The target is a winged helix-turn-helix transcriptional regulator from Nocardia, possibly just one domain of it.

Target sequence: MSEVDDKDPDDLVFKALGSATRRAMLDALKEAPRTTGGLCEFFPGLDRTTVLQHLRVLERAGLVTGRKVGRERHLSLAPMPIKRIYDRWIGEYARAAVELLDDLEAE

Starting minibinder: SMTIGEIFIIIYRSLDPEGKKKFMDFLMVYLVMRDIFGIPELSKKDIEVIEELLDEMEEDEDLDKEQVKDMKEILEKIKKQQ

The two are predicted to dock like this:
Amino acid sequence: MSEVDDKDPDDLVFKALGSATRRAMLDALKEAPRTTGGLCEFFPGLDRTTVLQHLRVLERAGLVTGRKVGRERHLSLAPMPIKRIYDRWIGEYARAAVELLDDLEAE
Amino acid sequence: SMTIGEIFIIIYRSLDPEGKKKFMDFLMVYLVMRDIFGIPELSKKDIEVIEELLDEMEEDEDLDKEQVKDMKEILEKIKKQQ
């Protein structure tokens, strides 16, 4: 039994990015913020319920934020969770690899 | 000097199977960050080395081949942007 809802927030991002559909949704929001209805129009092969389910996953990961303006909900990209993962992991990996190479080059 | 792609290959090869699965998740995030948000920039050499890495990961029986296929598609999108 998998329990991801009380785990590392990075796992939410990994899950969110594992779907080609969710990545396409992020791509659509890359150009400009969109209303929920506007986003659904980008995916005519998906019903609204399916789009909303994907959107909920993206919002839980912090990759999409919504702001209510009147009766519409405007969705925007939020890159901070990805930047957090990048900053945390790339520095650790790069340092470890450089140390391995330095040891080899020393002799 | 060592490129980021060469760093990734060295790290991948040093990890046990569980570590390789976690590294694959990170690499997916790294590629998505480049594809969707445009940072960090990847040189042609980095792209070539990451292609080699993804080919190696695809042959690893312990890794999810569908995720590797997705990552290859993301890398192809990155190449078309350059």

Every structure and outcome here comes from computation rather than measurement.

Before D70→E goes on the order sheet, does it hurt binding to the target? Yes, predicted binding suffers. In binder helix 4, D70 packs against the target's R23 and forms a salt bridge with it. Glutamate keeps the bridge but loses the packing, and binder I7 leaves target A97. The longer acid may simply fit less snugly. The starting design remains the template, the best design so far, on which each trial builds.

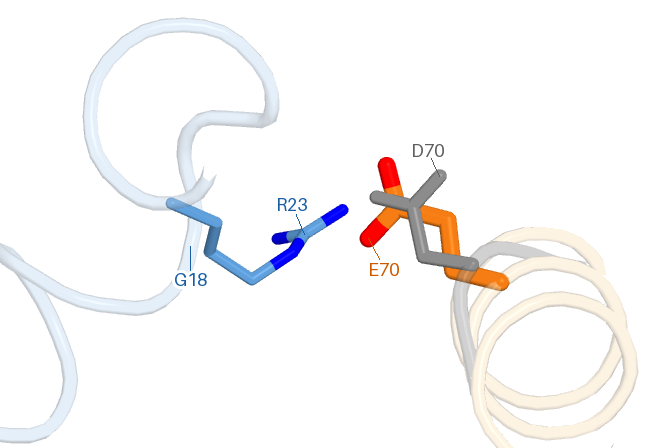
D70→E beside target G18 and R23, with the old side chain gray, the new one orange and target residues blue. Here and below, any dashes link polar atoms that lie close in one sampled model; a bond that most other predictions lack is treated as absent in the text.

Could you tell me whether I36→G improves affinity? No, predicted affinity drops, and the template stays. I36, in binder helix 2, rests on the target's L26, and the variant cannot be placed reliably on the target. Glycine removes a hydrophobic side chain and tends to destabilize helices, so either effect could be responsible.

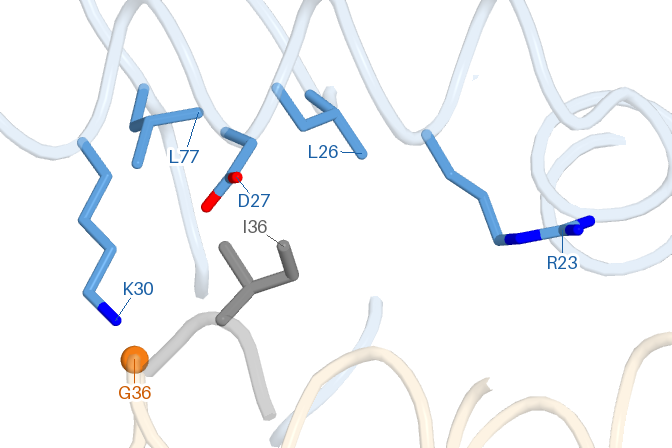
I36→G laid onto the earlier pose, near target R23, L26, D27 and K30.

True or false: would I7→L + F26→E favor binding? False; the pair is predicted to disfavor it and is dropped. I7, in binder helix 1, touches target A97, while F26, in helix 2, lies against target W89, I90 and Y93. The variant has no dependable pose. Burying an acid among those hydrophobic side chains is a plausible cost, but the two substitutions are not separated.

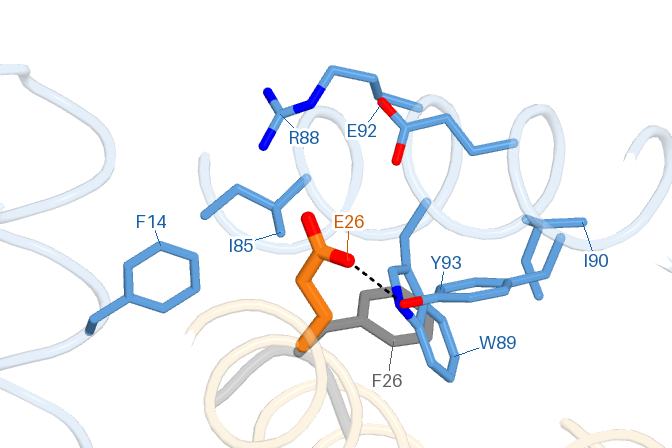
F26→E near target F14, W89, I90 and Y93.

What does I7→K + F26→H + I74→V do to the interaction? It tightens it greatly in the model, and this trial becomes the template. K7 gives up target A97 and finds no steady partner. H26 still meets W89, but trades I90 and Y93 for F14. In helix 4, V74 touches target R23 as isoleucine did.

Elsewhere, binder F8 moves from I90 to W89, F23 also reaches W89, I10 gains L100, and D70 stops packing on R23. The gathering of rings around the target's W89 may explain the gain, though no single substitution can claim it.

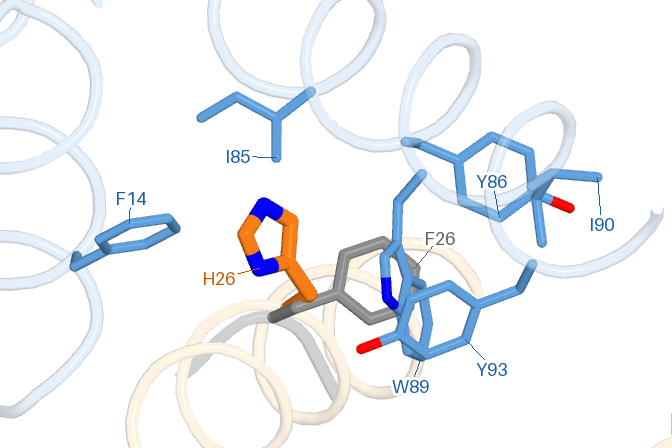
F26→H among target F14, W89, I90 and Y93.

If we order F23→W + L27→Y, does binding suffer? Yes, heavily by prediction, so neither is kept. Both helix 2 residues touch the target's W89 in the template, and F23 also meets Y93. W23 retains only Y93, and Y27 has no consistent contact. The larger side chains seem unable to sit against W89 together.

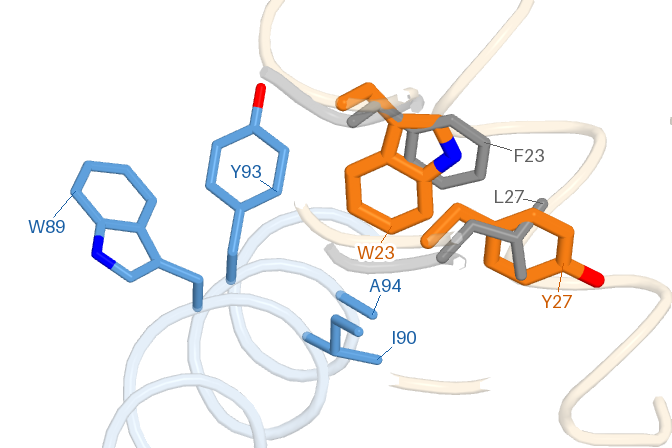
F23→W + L27→Y near target W89 and Y93.

Would you tell me whether I36→G improves affinity on the present template? No, computed affinity falls sharply, and isoleucine stays. Here I36 packs against target L26 and K30, and its backbone hydrogen-bonds to K30. Glycine only grazes K30. Losses on two templates suggest that this position needs a substantial side chain.

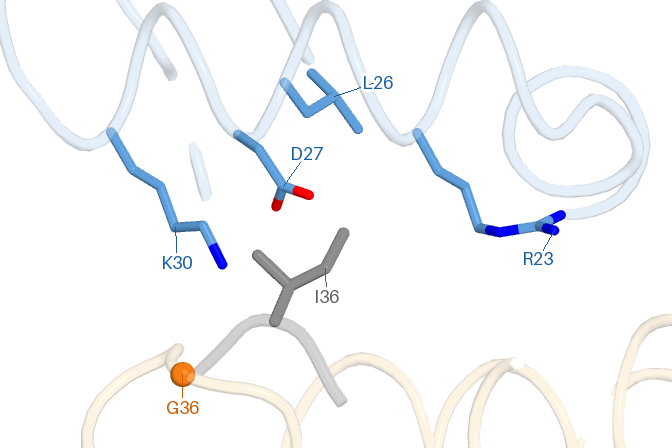
I36→G near target L26 and K30.

Is it true that F23→L would favor binding? No, the model says it would disfavor binding, and F23 stays. Leucine keeps the target's W89 but loses Y93. Binder V29 also loses Y86, Y30 loses W89, and I10 slides from L100 to L101. New contacts from binder M28 to R23 and D35 to K30 apparently do not compensate. A phenyl ring may be better shaped to span both target aromatics.

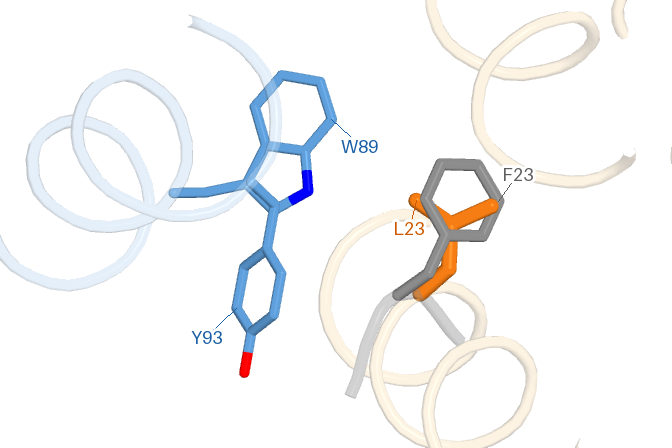
F23→L beside target W89 and Y93.

How does I11→L + F23→M + E41→R affect the interaction? It loosens it greatly in the prediction, and all three are discarded. In helix 1, I11 touches target Y93, A97 and L100, whereas leucine keeps only A97. M23 loses Y93 and merely brushes W89. Binder loop position 41 has no steady contact with either charge. Although binder H26 gains Y93, I10 loses L100, and the thinner packing overall is a likely cause.

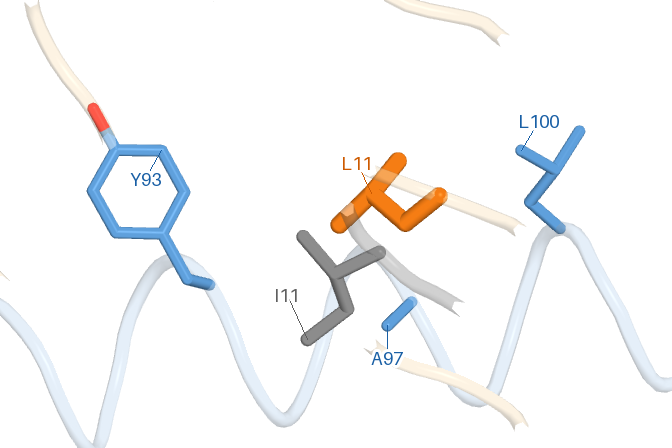
I11→L near target Y93, A97 and L100.

Before we order I9→K + Y30→F, does the pair hurt binding? No, it is predicted to help, and it becomes the template. Position 9, in binder helix 1, has no stable target contact before or after. In helix 2, F30 keeps tyrosine's contacts with target Y86 and I90 but not W89, while binder loop residue I39 gains Y86. Shedding a hydroxyl may suit this hydrophobic patch, and lysine may suit a position off the interface, but their shares are unknown.

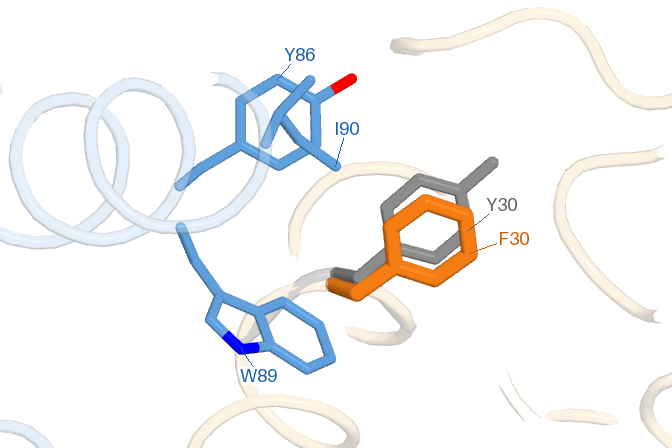
Y30→F beside target Y86, W89 and I90.

Can you tell me whether V32→A + D70→E improves affinity? No, modelled affinity drops steeply, and the template is unchanged. V32, in helix 2, sits against target L17 and I82; alanine leaves both and touches R23 as the pose shifts. E70 keeps the salt bridge to R23. Binder V29 trades I85 and Y86 for L17, and binder D35 approaches the like-charged target D27. Lost hydrophobic bulk probably contributes, but D70→E was unfavorable alone on the starting design, so alanine cannot take all the blame.

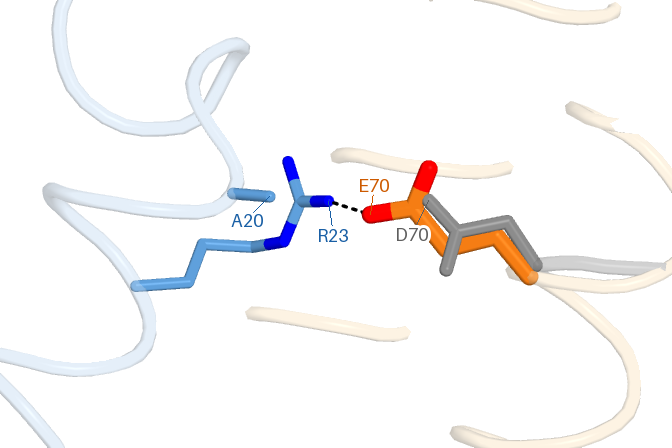
D70→E near target A20 and R23, with the old binder laid onto the new pose.

True or false: would V29→Y favor binding? False; it is expected to disfavor binding strongly, and valine stays. V29, in helix 2, nestles among the target's F14, I82, I85 and Y86. With tyrosine, no trustworthy pose emerges, which suggests that the pocket cannot hold a large ring.

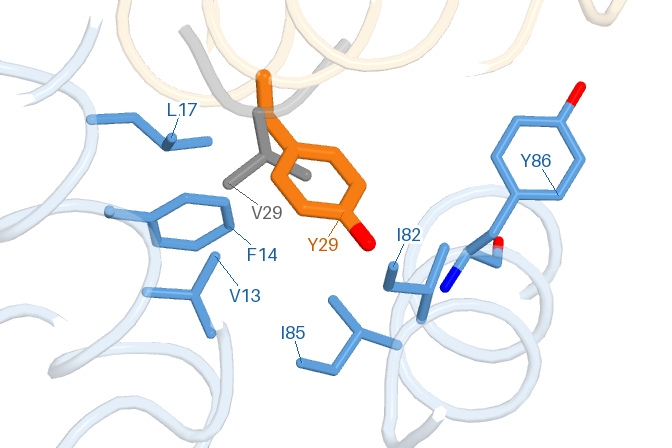
V29→Y among target F14, I82, I85 and Y86.

What becomes of the interaction with V29→I + V74→E? It loosens greatly in the model, so the pair is set aside. I29 touches the same four target residues as valine, and E74 adds a salt bridge to its packing on target R23. Binder D35 gains a hydrogen bond and a salt bridge with K30 but nears the acidic D27. Meanwhile, binder F30 loses I90 and I39 loses Y86. Even one extra carbon may crowd the pocket at 29, although E74 could equally be at fault.

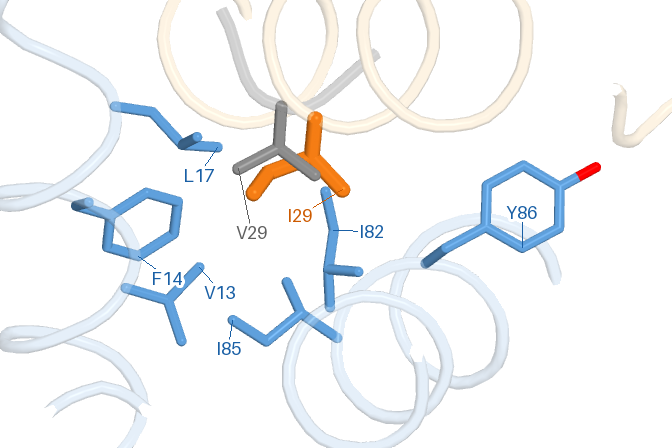
V29→I among target F14, I82, I85 and Y86.

Should D25→F go on the order sheet, would binding suffer? Yes, predicted binding suffers badly, and D25 stays. This helix 2 position touches the target's F14 as either residue, and the only contact lost is between binder I39 and target Y86. Pairing two aromatic rings sounds attractive, and the contacts do not explain so large a drop.

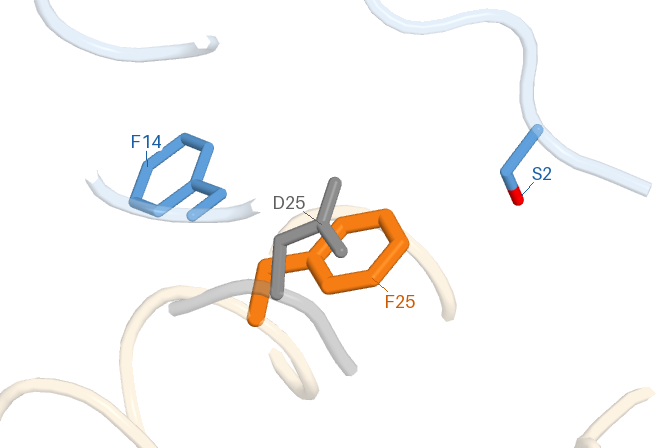
D25→F beside target S2 and F14.

Might you tell me whether F8→Y improves affinity? No, computed affinity drops, and phenylalanine is retained. F8, in helix 1, lies against target W89 and Y93, whereas tyrosine loses both and only skims I90. The added hydroxyl presumably fits poorly and displaces the ring.

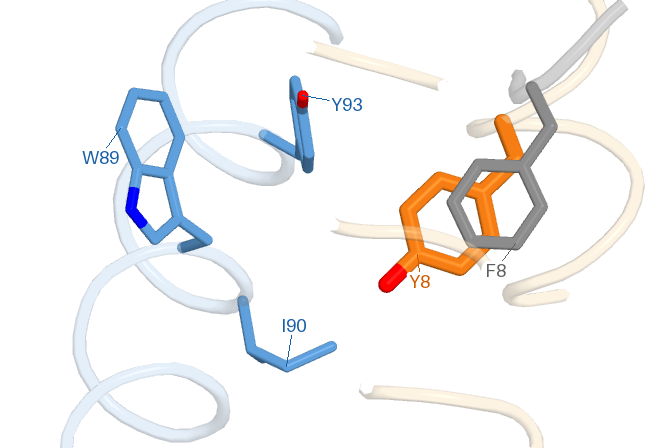
F8→Y near target W89, I90 and Y93.

Is it true or false that M2→W + M28→D would favor binding? False; the prediction is much weaker binding, and the template stands. Near the binder's N-terminus, M2 brushes target L100, while W2 packs against L101. In helix 2, M28 rests on target R23, but aspartate makes no steady contact despite its complementary charge.

The pose shifts: binder F23 loses W89, and V29 loses I85 and Y86. Binder F8 gains I90, M33 gains L17 and H26 hydrogen-bonds to Y93, but these seem a poor exchange. Either substitution could drive the movement.

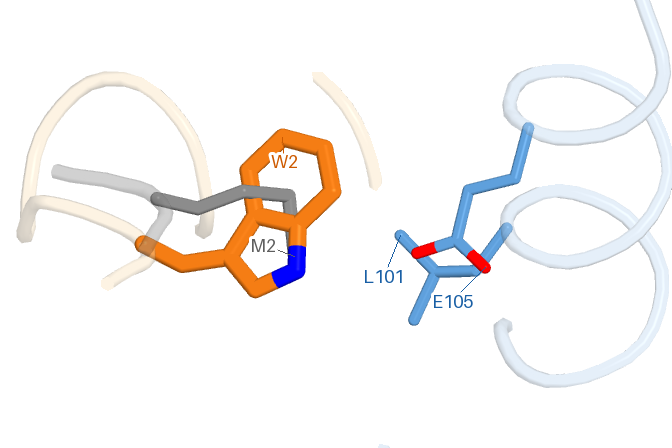
M2→W near target L101 and E105, with the old binder laid onto the new pose.

What does I11→R do to the interaction? It tightens it in the prediction, and the variant becomes the template. By now I11 touches only the target's Y93, and arginine does the same. Its long side chain can lie along an aromatic ring while leaving its charge in water, but the unchanged contacts do not establish why it helps.

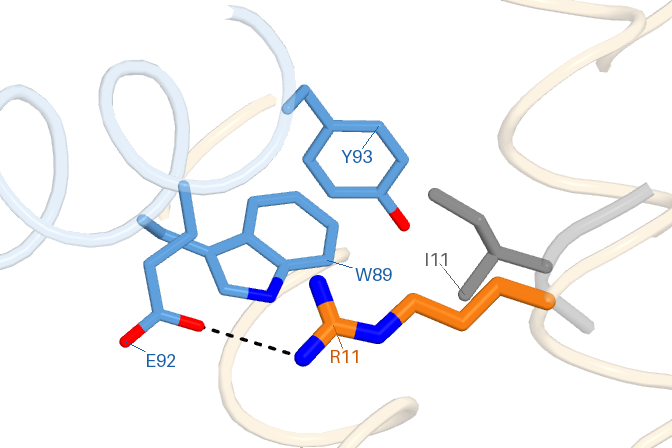
I11→R near target W89, E92 and Y93.

The best design overall carries I7→K + I9→K + I11→R + F26→H + Y30→F + I74→V. It has a confidently modelled interface and is predicted to bind far better than the start.

Final sequence: SMTIGEKFKIRYRSLDPEGKKKFMDHLMVFLVMRDIFGIPELSKKDIEVIEELLDEMEEDEDLDKEQVKDMKEVLEKIKKQQ

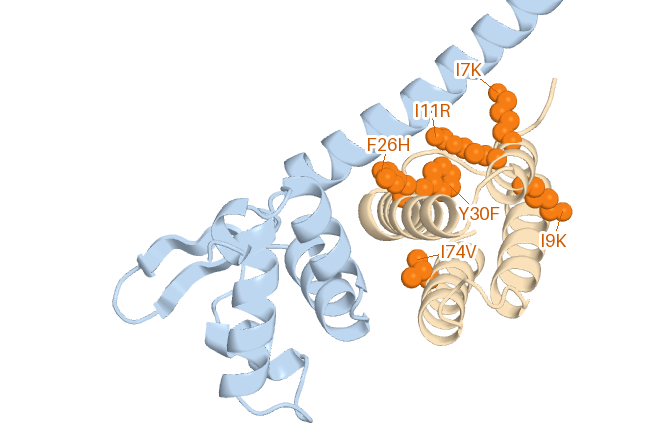
The final complex, with the target pale blue, the binder pale orange and side chains that differ from the start as orange spheres.

For this target, the predictions favor a binder that lays closely fitted side chains along a largely hydrophobic surface. Around target W89 and Y93, they prefer phenylalanine at binder positions 8 and 23, accompanied by H26, L27, K7 and R11. They favor a small valine at 29 among target F14, I82, I85 and Y86, with D25 beside F14. Binder V32, F30, M33, F37, I39 and P40 extend the packing over target L17, L77, P79, I82, Y86 and I90, and I36 holds against K30. On the polar side, binder D70 and K77 pair with target R23 and D27, while V74 packs on R23.

The predictions argue against glycine at 36, large rings at 25 or 29, tyrosine at 8, leucine at 23 and a longer acid at 70. They also caution against counting on an extra salt bridge or aromatic contact when it comes with a loss of existing packing.